# Fitting a minibinder to an InsJ-like helix-turn-helix domain

A surface that mixes lysines and arginines with exposed backbone and small nonpolar patches poses an awkward chemical problem: every polar group a binder covers gives up water and needs a partner in return. The target here, the insertion element IS150 protein InsJ-like helix-turn-helix domain-containing protein from Pasteurellaceae, offered such a surface to a 92-residue minibinder. All structures, and all verdicts on whether binding rose, fell or held, came from computation rather than measurement.

Target sequence: MTKYNQSFKQQVIEFYLQNGKNRSLTRQHFQLAKTTLERWINQYNHNGNNGLAVLGKKRIYSPEFKLSVVQAVKNGQFSARNACFHFGIANSGIISQWLQALINRV

Starting binder: MSERLKEYEKEADNINSEEDLYDFVEKQMGKMPIVDEGYYEYGEAIFDAMDEHEDIIENGSKKEKKKAKKILFKEMDEIMDEVEAEYKKENQ

This is the structural model for those sequences.
């Protein structure tokens, strides 16, 4: 299913940290897209190596937390992409799902 | 061709940059059944598939972009099929 396992993601992050947090150098060294590396850096920064794990089952977010994230995005305070960095969300697809679910519940 | 793949193909002409591609992929992610981090691996698989084609979508010729989109849409459709199957299994 996923292209990259946790061990590879950890190698990428170790290189990044050992080389002055140089994103461009890390992307070039591992041949990664900018969006991919940004996602993994965010995951690591919020949850360490556990943030890089492939999770088999859902994590539970409180309705209050989900609502605060969605409102910040709908109000234009953050793009969904930037909200991931601010709130520690693994990828913006999760926020897109929350936005869609809110629309359907109105 | 699946109905989902037909819908992707309708959007193809509107995808001409990395930003267009990211916005398209993010929108399609919102159409999955509710995803908490338990479906996180499917979201990562879709973004990884997108990564394979970002440079070509941004910098390629019209022909190269069209080919890349066709490949990516098929990959995404297959991943979405697996998500739906897993969702039904967990909710039976």
């Amino acid at each position: 299913m996923t292209k990259y396992n946790q061990s590879f993601k950890q190698q990428v992050i170790e290189f990044y940290l050992q080389n002055g947090k140089n994103r461009s150098l890390t992307r070039q060294h591992f041949q990664l897209a900018k969006t991919t590396l940004e996602r993994w850096i965010n995951q690591y920064n919020h949850n360490g190596n556990n943030g890089l794990a492939v999770l088999g089952k859902k994590r539970i977010y409180s309705p209050e937390f989900k609502l605060s994230v969605v409102q910040a995005v709908k109000n234009g305070q953050f793009s969904a992409r930037n909200a991931c960095f601010h709130f520690g969300i693994a990828n913006s697809g999760i926020i897109s799902q929350w936005l869609q679910a809110l629309i359907n519940r109105v | 061709m699946s109905e989902r793949l037909k819908e992707y193909e309708k959007e193809a002409d509107n995808i001409n940059s990395e930003e267009d591609l990211y916005d398209f992929v993010e929108k399609q992610m919102g159409k999955m059944p509710i995803v908490d981090e338990g479906y996180y691996e499917y979201g990562e698989a879709i973004f990884d598939a997108m990564d394979e084609h970002e440079d070509i979508i941004e910098n390629g010729s019209k022909k190269e972009k069209k080919k890349a989109k066709k490949i990516l849409f098929k990959e995404m459709d297959e991943i979405m099929d697996e998500v739906e199957a897993e969702y039904k299994k967990e909710n039976q």

The binder met the target mainly through helix 2, helix 3 and the loop between them. Each candidate carried mutations in the binder and was compared with the parent, the best design up to that point.

## 1. Asp36 to Tyr and Gly43 to Gln

Predicted affinity was lower than the parent's, and the candidate could not be placed reliably. Loop residue Asp36 had lain against target Lys58 and paired with Lys66, while Gly43 in helix 3 grazed target Asn91. Lost charge or added bulk could have been responsible, but the two mutations could not be separated.

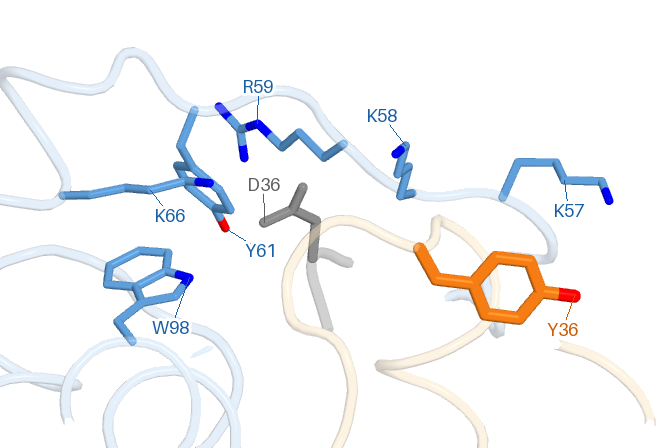
Asp36 to Tyr, overlaid on the parent's pose near target Lys58 and Lys66, with the old side chain gray, the new one orange and target residues blue. These views use one predicted model apiece and draw its polar contacts as dashes; the text goes by what most predictions agree on, which may be fewer bonds.

## 2. Tyr22 to Thr

This candidate was predicted to bind much like the parent, which was retained. In helix 2, Tyr22 had rested on target Arg81 and hydrogen-bonded to Ser92; threonine only brushed Arg81. The ring and its hydrogen bond apparently contributed little here.

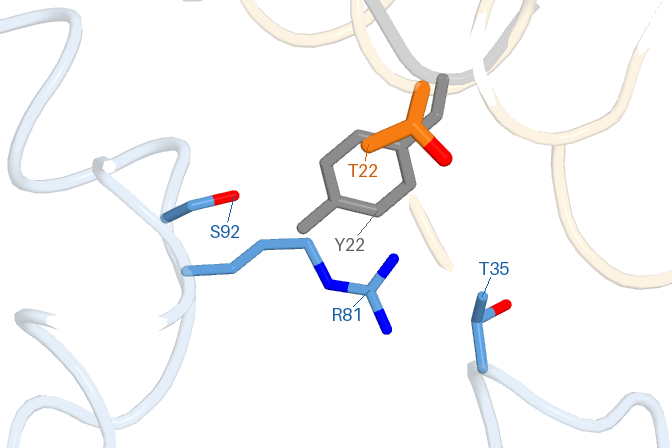
Tyr22 to Thr, with target Thr35, Arg81 and Ser92.

## 3. Glu90 to Gln

The binder's modelled hold became much stronger, and this candidate became the parent. Neither side chain at this helix 4 position made lasting contact with the target. Elsewhere, binder Glu18, Tyr40 and Glu41 gained contacts with target Thr35, Ile94 and Leu55, respectively. The effect was presumably indirect, and the contacts did not explain its size.

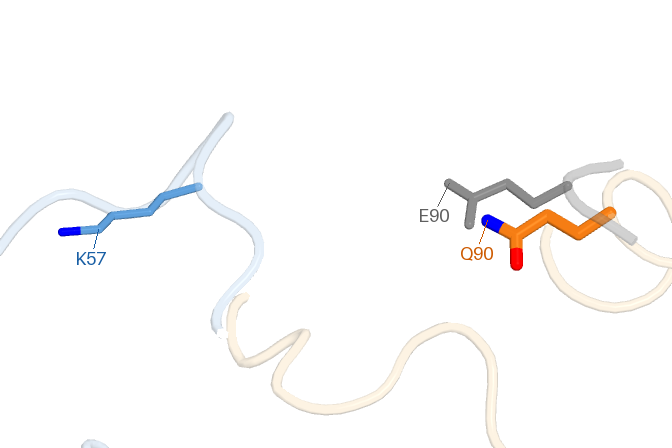
Glu90 to Gln, with target Lys57.

## 4. Glu41 to Gln

The computed result was a loss relative to the parent. Glu41, in helix 3, had leaned on target Val54 and Leu55, whereas glutamine only skimmed Thr2 and Leu55. Binder Tyr40 also lost its hydrogen bond to the backbone of target Ala53. Since the two side chains are similar in size, the charge may have helped position this stretch.

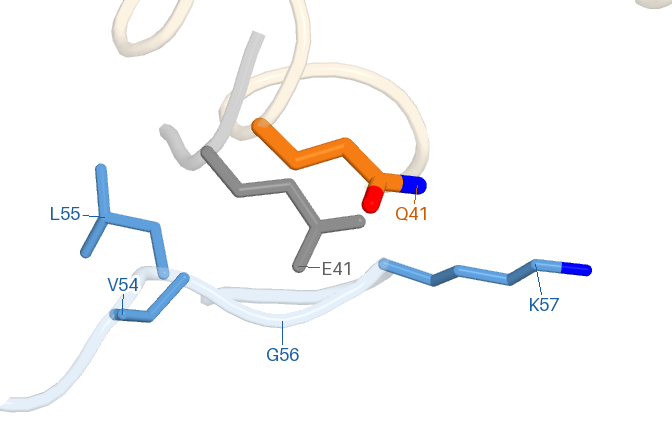
Glu41 to Gln, beside target Val54 and Leu55.

## 5. Glu26 to Arg

With arginine here, binding was expected to be far poorer, and no dependable complex emerged. From helix 2, Glu26 had hydrogen-bonded to target Ser92 and, through a backbone contact, to Ser96. Arginine cannot stand in for a carboxylate as an acceptor, and it probably brought unwelcome positive charge toward target Arg81.

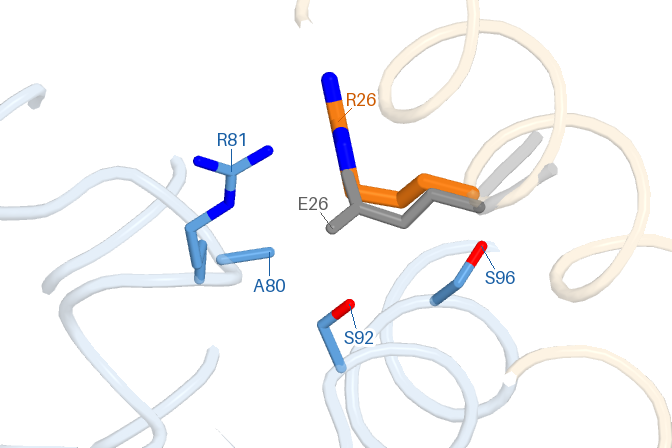
Glu26 to Arg, overlaid on the parent's pose near target Arg81, Ser92 and Ser96.

## 6. Ala45 to Tyr

Predicted affinity fell far below the parent's. Ala45, in helix 3, had nestled against target Met1 and Thr2. Tyrosine kept both contacts and reached Leu55, but binder Tyr42 lost target Met1 and binder Tyr40 lost its bond to target Ala53. The larger ring seemed to gain its contact by displacing its neighbours.

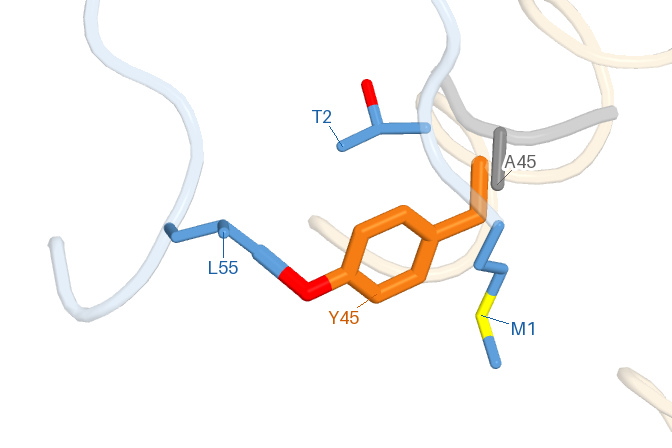
Ala45 to Tyr, with target Met1, Thr2 and Leu55.

## 7. Asp51 to Leu

The candidate was predicted to bind far more loosely and had no trustworthy placement. In the parent, Asp51 of helix 3 formed a salt bridge with target Lys3 and hydrogen bonds with Tyr4, Thr36 and the Ala33 backbone. Leucine has a similar branched shape but would leave those polar groups unpartnered.

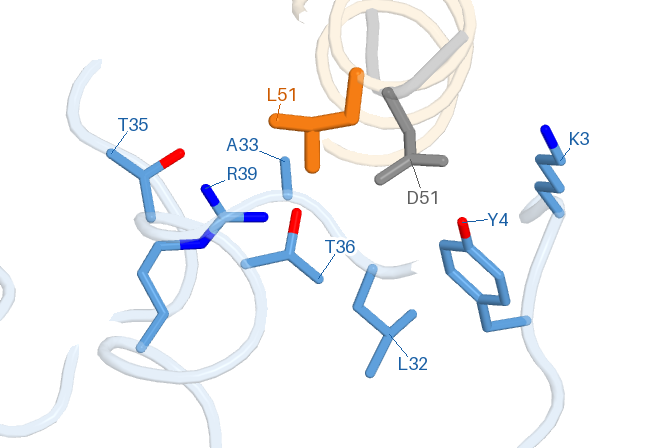
Asp51 to Leu, among target Lys3, Tyr4, Ala33 and Thr36.

## 8. Glu37 to Gln

The modelled hold on the target was weaker. In the binder's loop, Glu37 had formed a salt bridge with target Lys66; the neutral amide lost it and merely grazed Lys58. Binder Tyr39 picked up contacts with target Gly93, Ile94 and Gln97, but these apparently did not repay the lost charge pair.

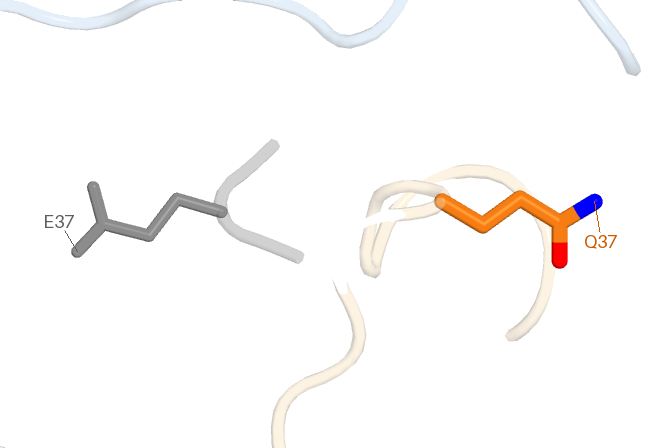
Glu37 to Gln, with the old binder overlaid on the new pose and no target residue near enough to draw.

## 9. Tyr39 to Asn and Gly43 to Ser

The computed result was parity, so the parent stayed. Loop residue Tyr39 had made no persistent target contact, and Gly43 had only brushed target Asn91. Both new side chains hydrogen-bonded to target Gln97, but binder Glu18 lost its contacts with target Thr35 and Arg81. Gains and losses may have cancelled.

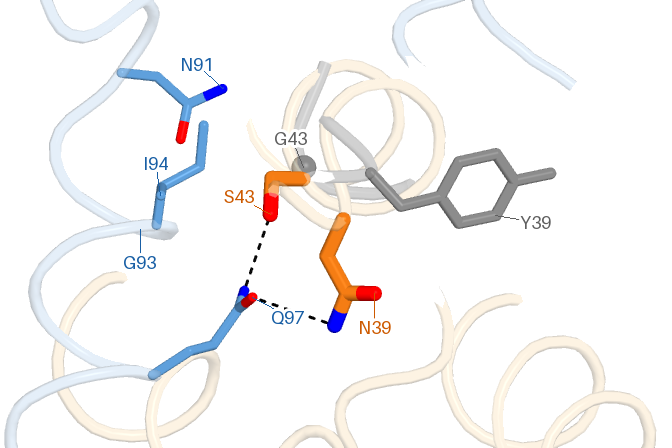
Tyr39 to Asn and Gly43 to Ser, with target Asn91, Gly93, Ile94 and Gln97.

## 10. Tyr40 to His

Binding was expected to be poorer with histidine. Tyr40, early in helix 3, had touched target Val54, Ala90 and Ile94 and hydrogen-bonded to the Ala53 backbone. Histidine kept only Ala90 and Ile94, suggesting that the shorter ring could not span the site.

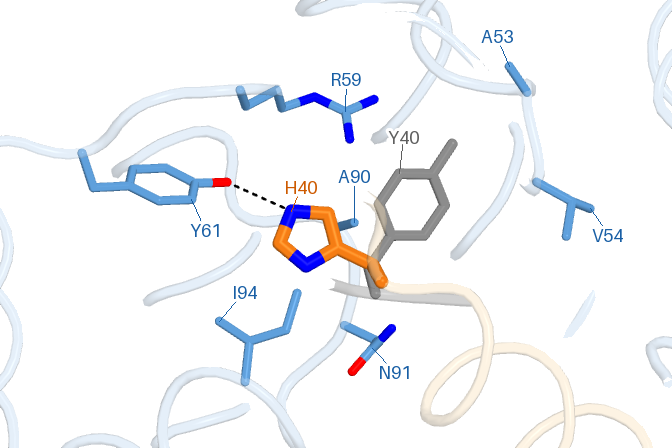
Tyr40 to His, with target Ala53, Val54, Ala90 and Ile94.

## 11. Glu41 to Asp

Predicted affinity was much lower. Aspartate preserved the charge but only glanced off target Thr2 and Val54, losing glutamate's fuller contact with Val54 and Leu55. Together with the glutamine result, this suggested that the position needed both length and charge.

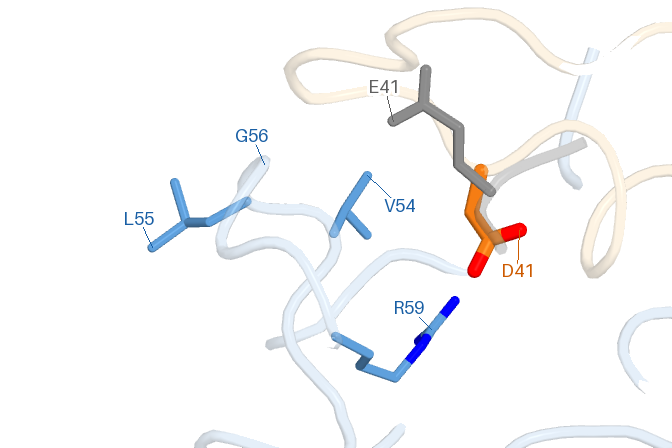
Glu41 to Asp, beside target Val54 and Leu55.

## 12. Asp48 to Asn

This candidate was predicted to bind much more loosely, and its position on the target was uncertain. From helix 3, Asp48 had hydrogen-bonded to the backbone of target Lys3 and Tyr4 while pairing with Arg39. Asparagine removes the charge and swaps an acceptor for a donor, which probably prevented it from serving both roles.

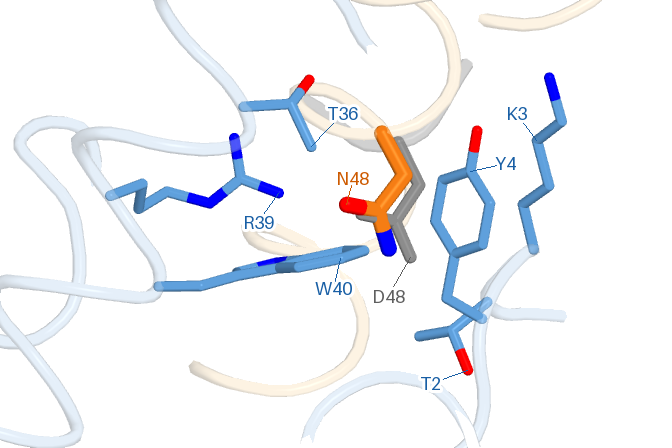
Asp48 to Asn, overlaid on the parent's pose near target Lys3, Tyr4 and Arg39.

## 13. Asp51 to Phe

The modelled hold was far weaker, with no credible binding arrangement. Like leucine, phenylalanine could replace none of the aspartate's polar bonds to target Lys3, Tyr4, Ala33 and Thr36. Nonpolar surface, whether aliphatic or aromatic, seemed a poor substitute for that network.

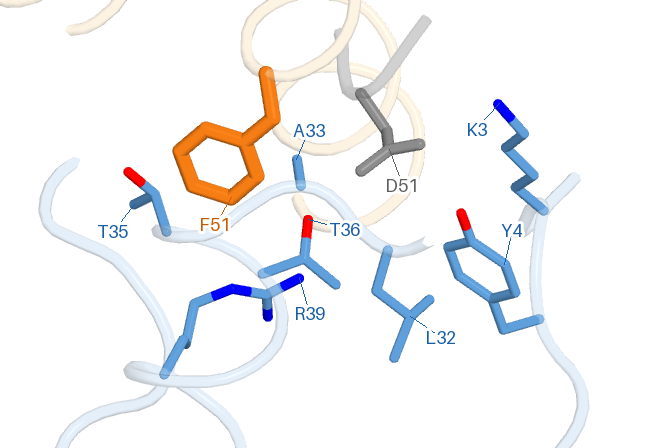
Asp51 to Phe, among target Lys3, Tyr4, Ala33 and Thr36.

## 14. Asp36 to Ala

The computed result was a large loss. In this parent, Asp36 formed a salt bridge with target Lys58, which alanine scarcely reached. Alanine adds no bulk, so the missing carboxylate was the likelier cause, consistent with the earlier double mutant that put tyrosine here.

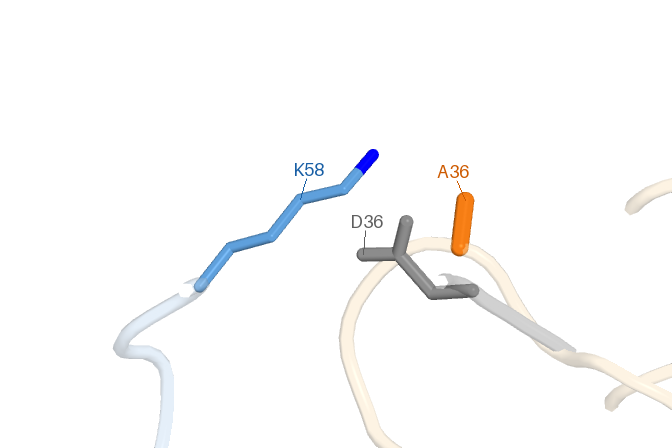
Asp36 to Ala, with target Lys58.

## 15. Val25 to Met and Glu75 to Asp

Binding was expected to be better, and both mutations were carried forward. Neither position, in helices 2 and 4 respectively, had a sustained target contact before or after. Binder Asp51 newly touched target Leu32, but that hardly explained the gain, and neither mutation could be credited alone.

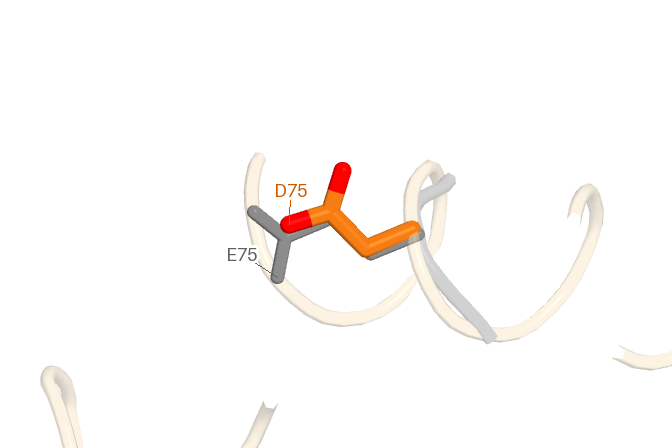
Glu75 to Asp, with no target residue near enough to draw.

## 16. Ala45 to Gln and Phe47 to Met

Predicted affinity was far lower, and the complex could not be modelled with confidence. In helix 3, Ala45 had sat against target Met1 and Thr2, and Phe47 against Arg39 and Asn91. Crowding by glutamine would fit the tyrosine result at position 45, but losing the flat ring could equally have mattered.

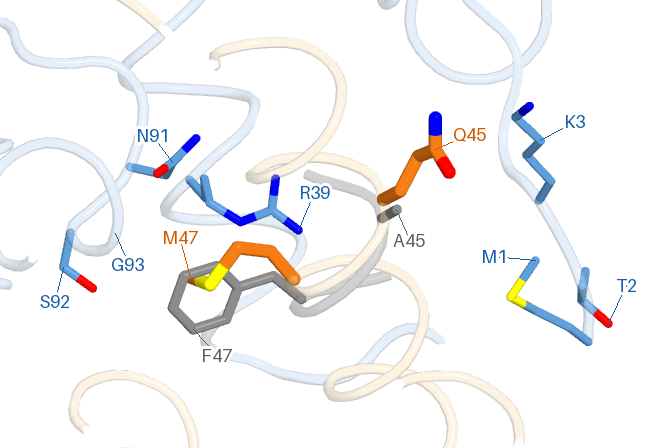
Ala45 to Gln and Phe47 to Met, with target Met1, Thr2, Arg39 and Asn91.

## 17. Tyr39 to Asn

The candidate was predicted to bind more tightly and became the parent. Asparagine settled against target Gln97, where tyrosine had had no stable contact, and binder Glu37 gained target Tyr61 and a hydrogen bond to Trp98. The smaller residue may have let the loop seat better. Its earlier pairing with Ser43 had been neutral, perhaps because of the serine or because the parent differed.

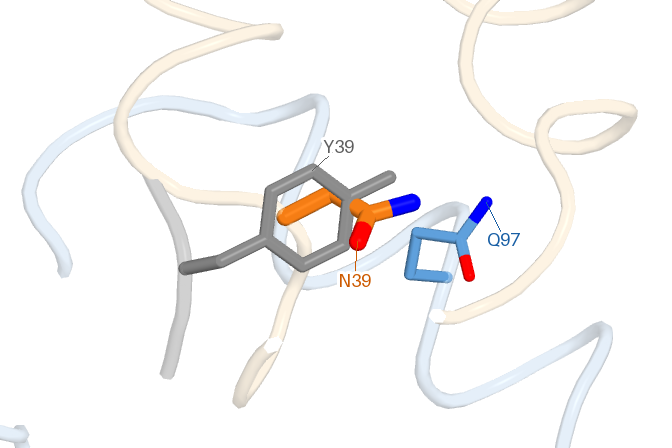
Tyr39 to Asn, beside target Gln97.

## 18. Glu18 to Arg

The modelled hold was much weaker. Glu18, in helix 2, had rested on target Thr35 and paired with Arg81; arginine kept only a faint touch on Thr35. Binder Glu19 took over the salt bridge, but that apparently did not offset placing one arginine near another.

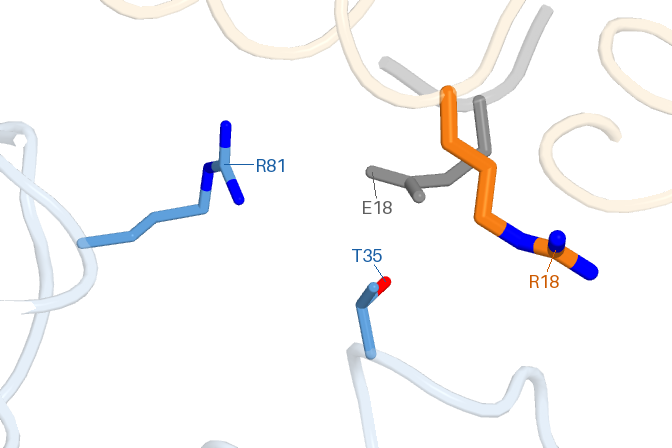
Glu18 to Arg, with target Thr35 and Arg81.

## 19. Phe47 to Gln

The computed result was a heavy loss, with no convincing placement of the binder. Phe47 had lain against target Arg39 and Asn91, whose flat side-chain groups can suit an aromatic face. Flexible, polar glutamine presumably could not supply that surface, a reading also compatible with the methionine double mutant.

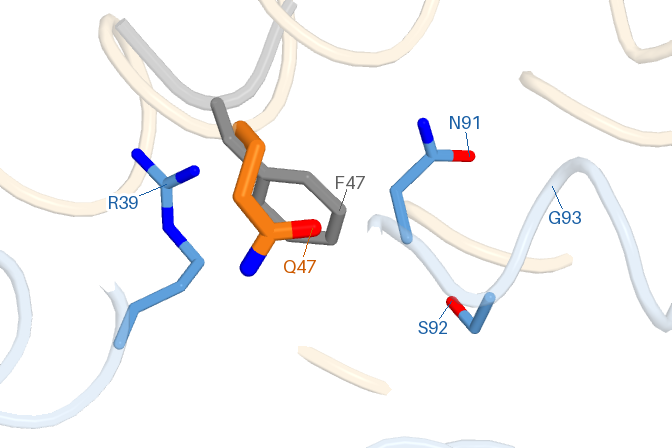
Phe47 to Gln, with target Arg39 and Asn91.

## What the predictions favor

The best design was candidate 17, combining Val25 to Met, Tyr39 to Asn, Glu75 to Asp and Glu90 to Gln. It was predicted to bind far better than the starting binder, with a confidently modelled interface.

Final binder: MSERLKEYEKEADNINSEEDLYDFMEKQMGKMPIVDEGNYEYGEAIFDAMDEHEDIIENGSKKEKKKAKKILFKDMDEIMDEVEAEYKKQNQ

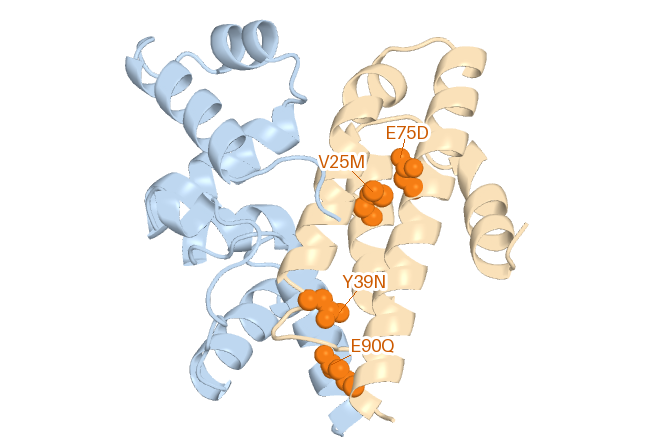
The final complex, with the target pale blue, the binder pale orange and the side chains that differ from the start as orange spheres.

Above all, the predictions favored well-placed carboxylates. Binder Asp48 and Asp51 tied helix 3 to the target's N-terminus, Thr36 and Arg39, while Glu18, Glu26 and Glu37 served target Arg81, Ser92 and Lys66, respectively. Asp36 was also worth keeping, although its lysine contacts were absent from the final model, and position 41 preferred full-length glutamate beside target Leu55.

Among the acids, the models favored binder Tyr40 for its reach to the target's Ala53 backbone, aromatic Phe47 against target Arg39 and Asn91, little Ala45 against target Met1 and Thr2, and compact, polar Asn39 beside target Gln97. Binder position 22 tolerated a smaller residue.

The changes to avoid were neutralizing or reversing those interface charges, putting nonpolar side chains into the Asp51 network, enlarging Ala45 and giving up either the Tyr40 or Phe47 ring. The predicted gains came from positions that had no lasting target contact beforehand, which favored preserving the polar core and exploring around it.